The target was bacterial gluconokinase.

Target sequence: MSEPEAQETSRGPGPRVVVVMGVSGSGKSTVGACLAERLGWRFADGDDFHSAGDVARMRSGHALTDADRAPWLAAVAAWIGSRLAAGEGGVVACSALKRRYRDILRAGRPEVGLVYLEGSRALVAGRIAARRGHFMPASLLDSQFAALEEPEADESVLSVGIEEAPAAIVEAILDGLCLEPETLDR

Starting minibinder: QKEKLKKAFAKDFLRLAKIALKNGDDEFTLQFLRAFLNNFFDEFGDDFVEFLYSIYDQARKKLERQ

In silico complex, binder last:
Amino acid sequence: MSEPEAQETSRGPGPRVVVVMGVSGSGKSTVGACLAERLGWRFADGDDFHSAGDVARMRSGHALTDADRAPWLAAVAAWIGSRLAAGEGGVVACSALKRRYRDILRAGRPEVGLVYLEGSRALVAGRIAARRGHFMPASLLDSQFAALEEPEADESVLSVGIEEAPAAIVEAILDGLCLEPETLDR
Amino acid sequence: QKEKLKKAFAKDFLRLAKIALKNGDDEFTLQFLRAFLNNFFDEFGDDFVEFLYSIYDQARKKLERQ
């Protein structure tokens, strides 16, 4: 007699911290901030963790090496750890383009969920143009896609296409990660 | 409160060190671990950071003997 306690879903344990990843221009900050607001969680933009020197280098079109990114990734990892240690939720926008970076941020913790905002180069380029009235240099966009190691099947990353409006993307994330929006009950 | 946070951060550091050591002992790994510890230095002080360094060093030596 098979045991009927085969519960088909794990109840309750959605992630406590969500990393919203993707190339520059995929909407990470917009989607991440909207998601955090829906959950009543704190939002952090990973770009704010770069040093001023590294920001200046990126603005001038120079690529950062892996070693250049180490302090940045450490700051993001520390922020994630602080939310978990406090028993509080969080959403962080972080490109996390390489698997090594994602392994570090997740650190084998099911409490950390990753969401990949997936979009074609053309779609991302069009979105960037709409936001600022100027096109991102093709070399910077190309370097983003060249650096991207798309999530593999064994990484447990939720992929969501960016064709829809941010609100629809956020609903897909909530559903895919089994997260419940904040209840405003007083 | 700070003791609960110290335990949580020690667990995080151990996890991160294990992942980093599996990927090799390279410049990225060393800069990452050092920078990670620096995020907590002012909050928890030298004794705690020194303790975390000792955990890393023991883990590193164990892997080098394999």

All structures and mutation outcomes here were inferred from a model's predictions, not measured.

## Mutant 1: F28M

F28M made the binder far less likely to bind, by the model. In the starting design, the first baseline, this helix 2 ring lay against target D66, A70, L73, R100 and I104. The mutant could not be placed reliably, suggesting that flexible methionine was a poor substitute for a broad, rigid ring.

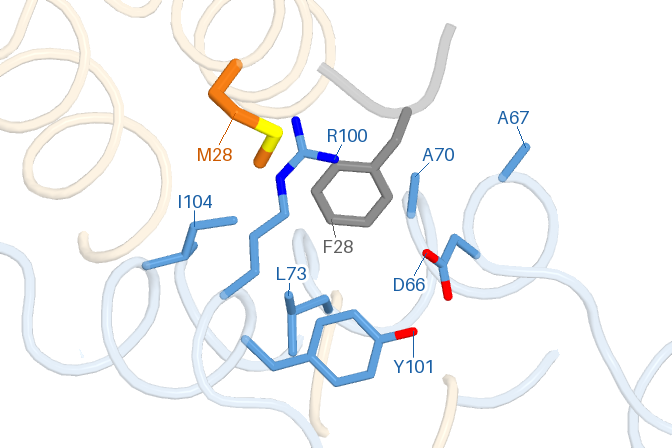
F28M on the baseline pose, with the old side chain gray, the new one orange and target residues, including L73 and I104, blue. Only one of the repeated predictions is pictured each time, with dashes for its possible hydrogen bonds; a bond that most other predictions lack is treated as absent in the text.

## Mutant 2: F9Y

Computed binding went down with F9Y, in helix 1. Binder F9 had no consistent target contact and the mutant's position was uncertain, so the contacts did not explain the cost of the added hydroxyl.

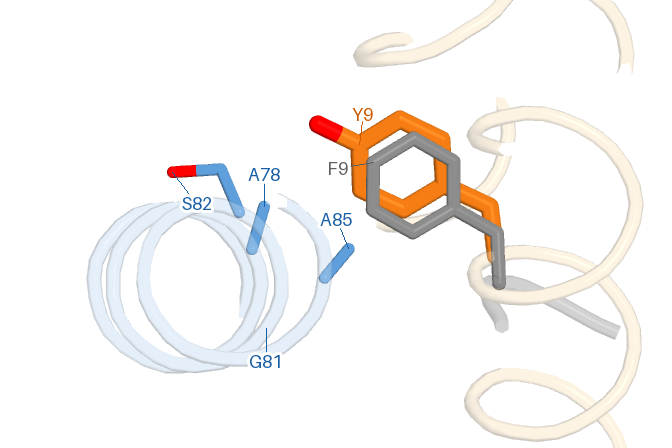
F9Y near target G81, S82 and A85.

## Mutant 3: D12E

The modelled interface deteriorated sharply with D12E. On helix 1, the aspartate had formed a salt bridge with target R109. Glutamate kept the charge but gave no dependable pose, perhaps because a longer charged side chain fitted poorly here.

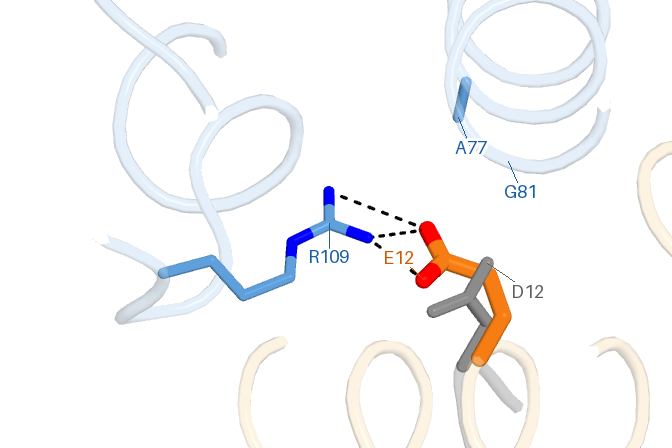
D12E with target A77, G81 and R109.

## Mutant 4: A35T

A35T was expected to hurt badly. This helix 2 alanine had rested on target P71, and the mutant found no clear placement. Threonine's branched, partly polar side chain may have crowded a close approach between helices.

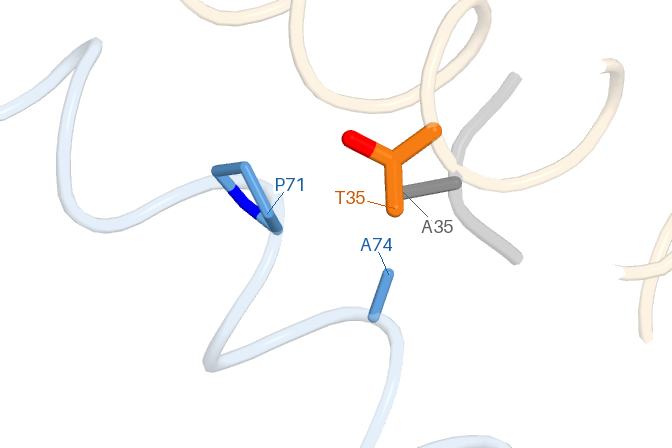
A35T beside target P71 and A74.

## Mutant 5: D12R

With D12R, computed binding fell steeply. The acidic partner of target R109 became a long, positive side chain, and the pose became uncertain. Both length and charge repulsion could have contributed.

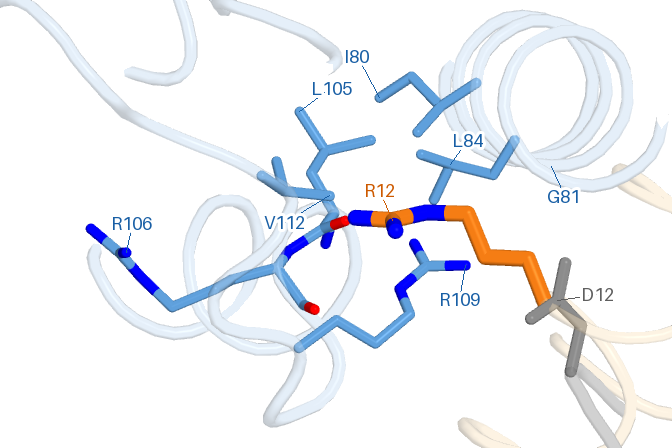
D12R on the baseline pose, near target G81, L84 and R109.

## Mutant 6: F28E

By the model, F28E was much less likely to bind. No reliable pose survived the loss of the ring, plausibly because a carboxylate suited neither the hydrophobic target L73 and I104 nor the acidic D66.

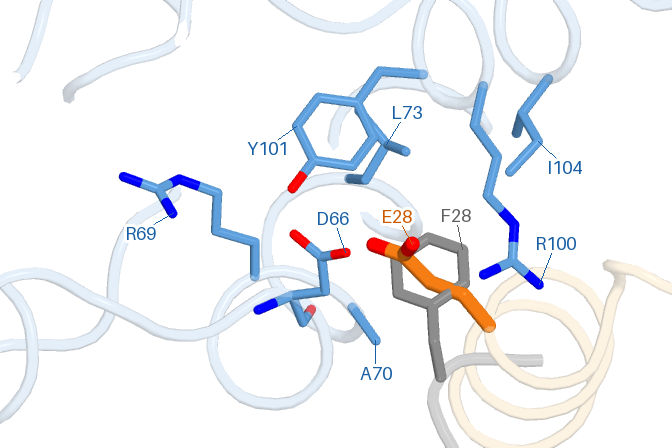
F28E on the baseline pose, among target D66, L73, R100 and I104.

## Mutant 7: F9L + L16Q + F28M

F9L + L16Q + F28M severely degraded the modelled interface. Binder L16, on helix 1, had touched target I104, and glutamine made that position polar. The mutant had no settled pose, but F28M had done similar damage alone, leaving the other mutations' effects unknown.

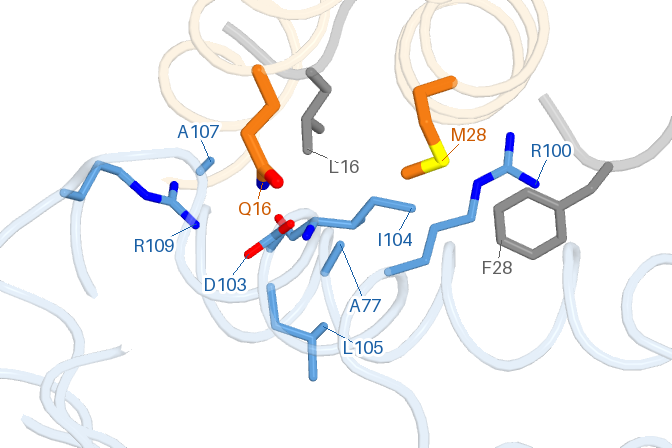
F28M and L16Q on the baseline pose, near target R100, I104 and A107.

## Mutant 8: F36W

F36W left computed binding essentially unchanged and was not kept. Both rings lay on target A77 and A78 from helix 2, so the larger aromatic was accommodated without gaining a partner.

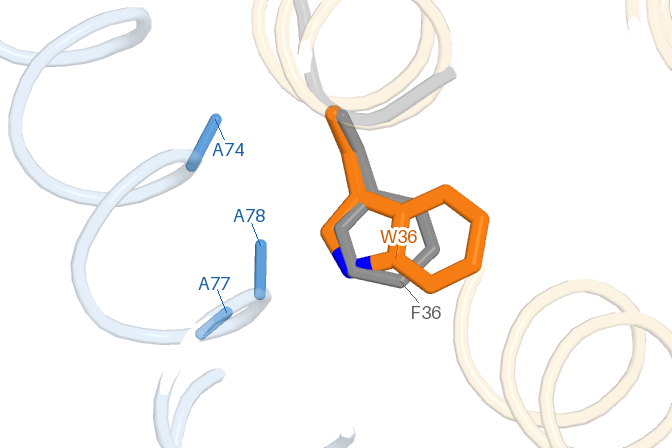
F36W with target A74, A77 and A78.

## Mutant 9: F28V + F36T + F40L

A large drop in computed binding followed F28V + F36T + F40L. Three helix 2 rings disappeared, one from the patch around target L73 and two from around A78, and the binder could no longer be placed with confidence. Lost hydrophobic coverage was a likely cause, though the blame could not be divided.

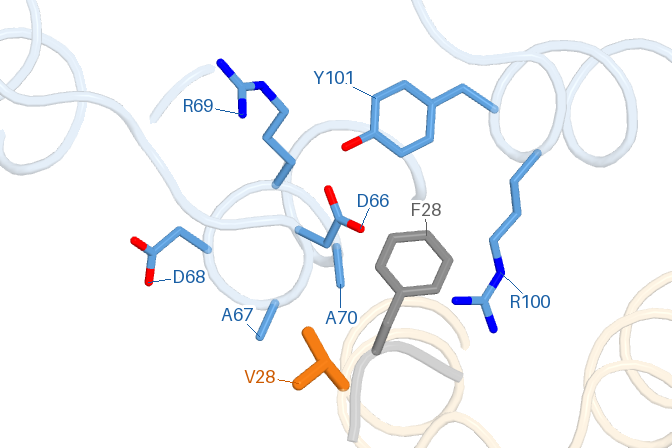
F28V on the baseline pose, near target D66, A70 and R100.

## Mutant 10: N23L

N23L was expected neither to help nor to hurt, and the baseline stayed. At the end of helix 1, asparagine had touched target R100. Leucine did so too and also reached I104, without evident benefit.

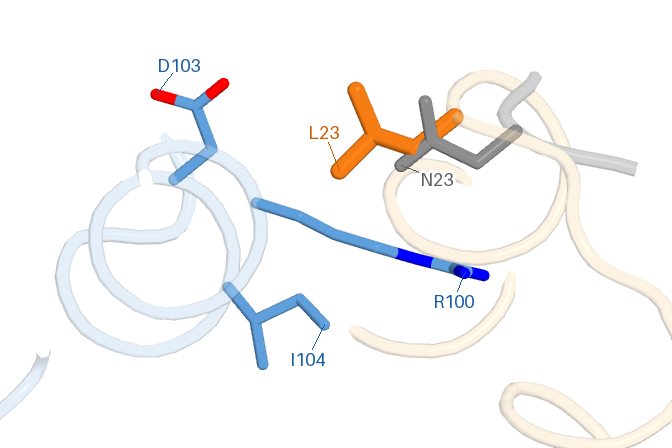
N23L beside target R100, D103 and I104.

## Mutant 11: F32Q + F36D + F40Y

The model made F32Q + F36D + F40Y far less likely to bind. Binder F32 had sat among target L73, A74, A77 and I104, while the other two helix 2 rings covered A78. No trustworthy pose emerged, probably because this nonpolar surface offered polar groups little compensation for shedding water.

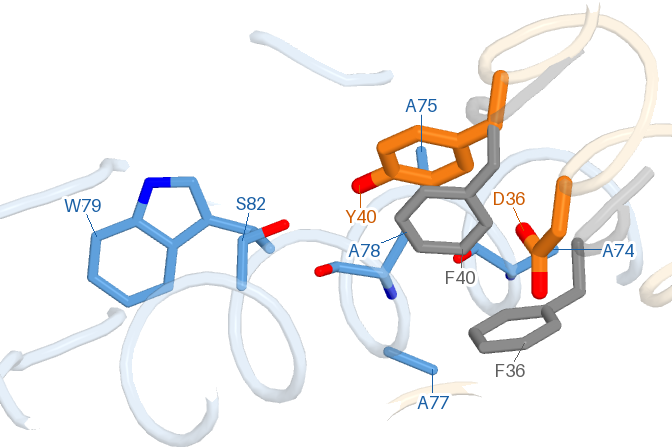
F40Y and F36D on the baseline pose, near target A74, A77 and A78.

## Mutant 12: F28S

F28S sent computed binding far down. Small, polar serine could hardly fill the ring's place against target L73 and I104, and the pose was again undefined. Together with methionine and glutamate, it pointed to a preference for aromatic bulk.

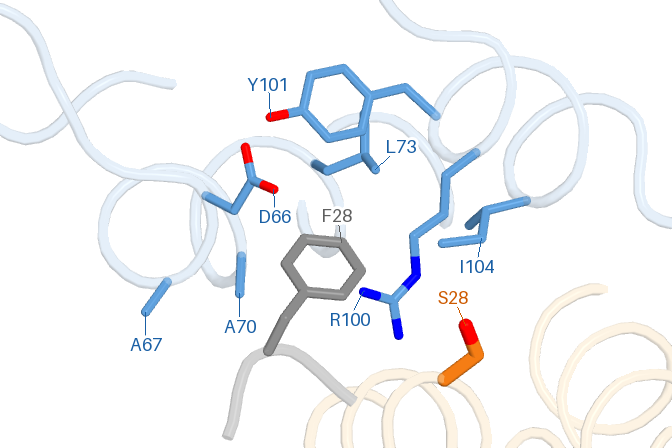
F28S on the baseline pose, among target A70, L73 and I104.

## Mutant 13: L5R + Q31A + N39H

The modelled interface held level with L5R + Q31A + N39H, which was not carried forward. In helix 1, arginine gave up leucine's contact with target A85. In helix 2, position 31 still grazed target A67 and A70 but no longer P71, while histidine kept target A78 and added A75. These changes were either minor or offsetting.

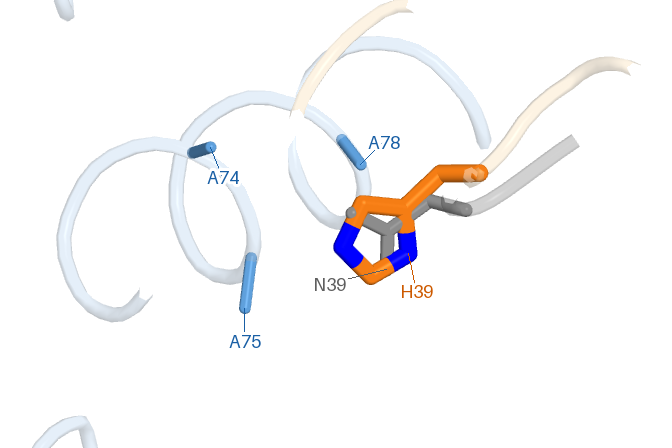
N39H with target A74, A75 and A78.

## Mutant 14: A8F

A8F improved the modelled interface and became the baseline. Alanine on helix 1 had reached only target A85, whereas phenylalanine covered G81, L84 and A85, probably using the space above the glycine. Elsewhere, the backbone of binder A20 gained a hydrogen bond to target R100, while binder I19 and F40 lost their packing against target A107 and A78, respectively.

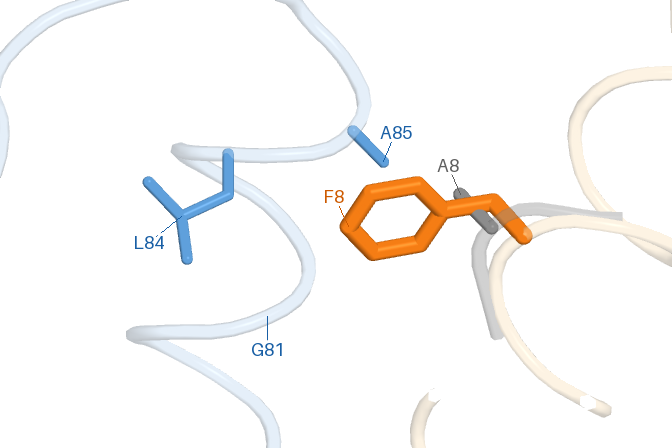
A8F with target G81, L84 and A85.

## Mutant 15: F8Y + R15S + F32L

F8Y + R15S + F32L was expected to hurt greatly and was dropped. It added a hydroxyl to the ring on target L84, removed a helix 1 arginine that skimmed target A107 to R109, and shrank the side chain between target L73 and I104. Poorer packing may have caused the uncertain pose, but no mutation was tested alone.

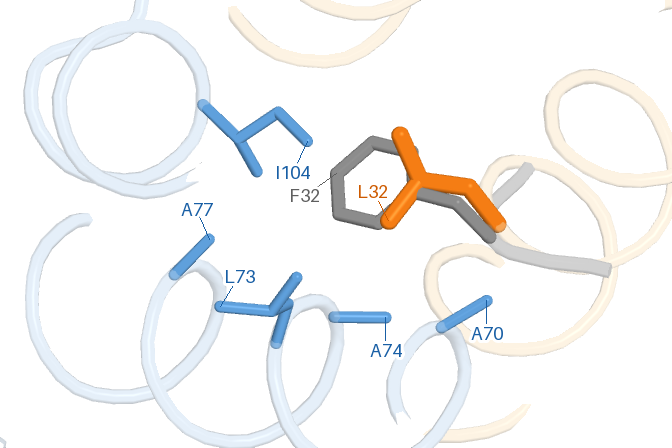
F32L among target L73, A74, A77 and I104.

## Mutant 16: L5R + D12L + N23E

Computed binding went up with L5R + D12L + N23E, and all three joined the baseline. Binder R5 brushed target S82 as well as A85. Leucine at 12 exchanged the salt bridge for glancing contacts with target G81, A107 and R109, while glutamate at 23 stayed against target R100 and added a salt bridge to it. Binder I19 and F40 recovered their packing. The bridge to target R109 was thus dispensable in this combination, though no single mutation could be credited.

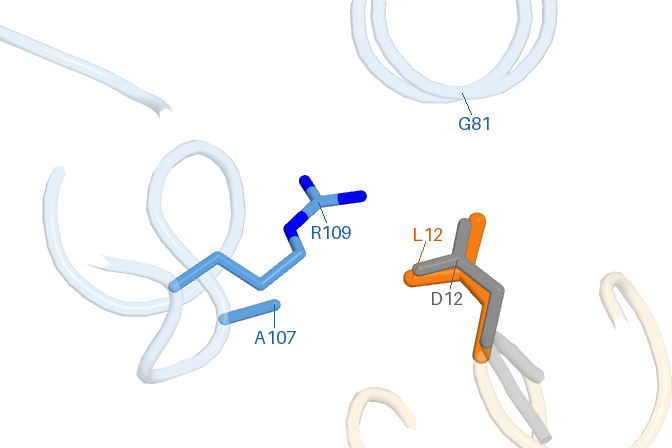
D12L near target G81, A107 and R109.

## Mutant 17: G24F

G24F was more likely to bind, by the model, and was kept. The glycine in the loop between helices 1 and 2 had scarcely reached target R100; phenylalanine lay against R100, Y101 and I104. Target R100 lost its hydrogen bonds to binder A20 and T29 and its packing with binder F28, and binder E23 came against the like-charged target D103. The added nonpolar contact apparently outweighed these costs.

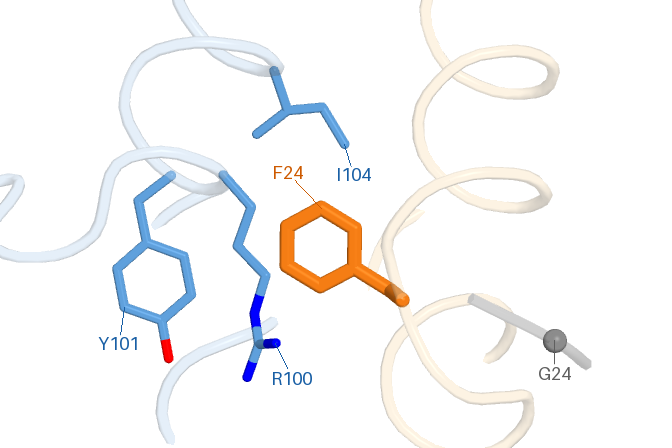
G24F with target R100, Y101 and I104, the old binder laid onto the new pose.

## What the predictions favored

The best design was mutant 17, carrying L5R + A8F + D12L + N23E + G24F. Its interface was confidently modelled, and its computed binding was far above the start's.

Final sequence: QKEKRKKFFAKLFLRLAKIALKEFDDEFTLQFLRAFLNNFFDEFGDDFVEFLYSIYDQARKKLERQ

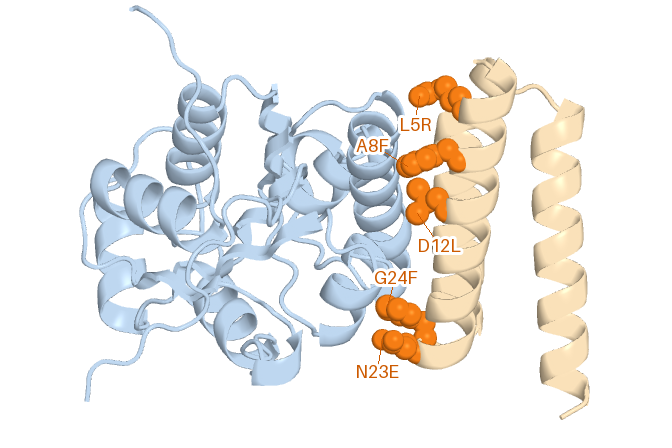
The final complex, with the target pale blue, the binder pale orange and the mutated side chains as orange spheres.

The predictions favored aromatic rings spread over the target's alanine-rich helical face and the patch around I104. Binder F28 and F32 formed the core around target L73, with F36 and F40 continuing over target A78; tryptophan also served at 36. Phenylalanines at 8 and 24 each helped as single mutations, extending coverage toward target L84 and Y101. Binder F9 ended up against target G81 and A85, and aliphatic L16 and I19 against target I104.

Polar contacts seemed more negotiable. Binder R15 hydrogen-bonded to the backbone of target A107, but neither earlier salt bridge appeared in the final interface. The predictions argued against replacing the ring at 28, putting threonine in place of the small alanine at 35, tyrosine at 9, long charged side chains at 12, and shrinking or polarizing several interface rings at once.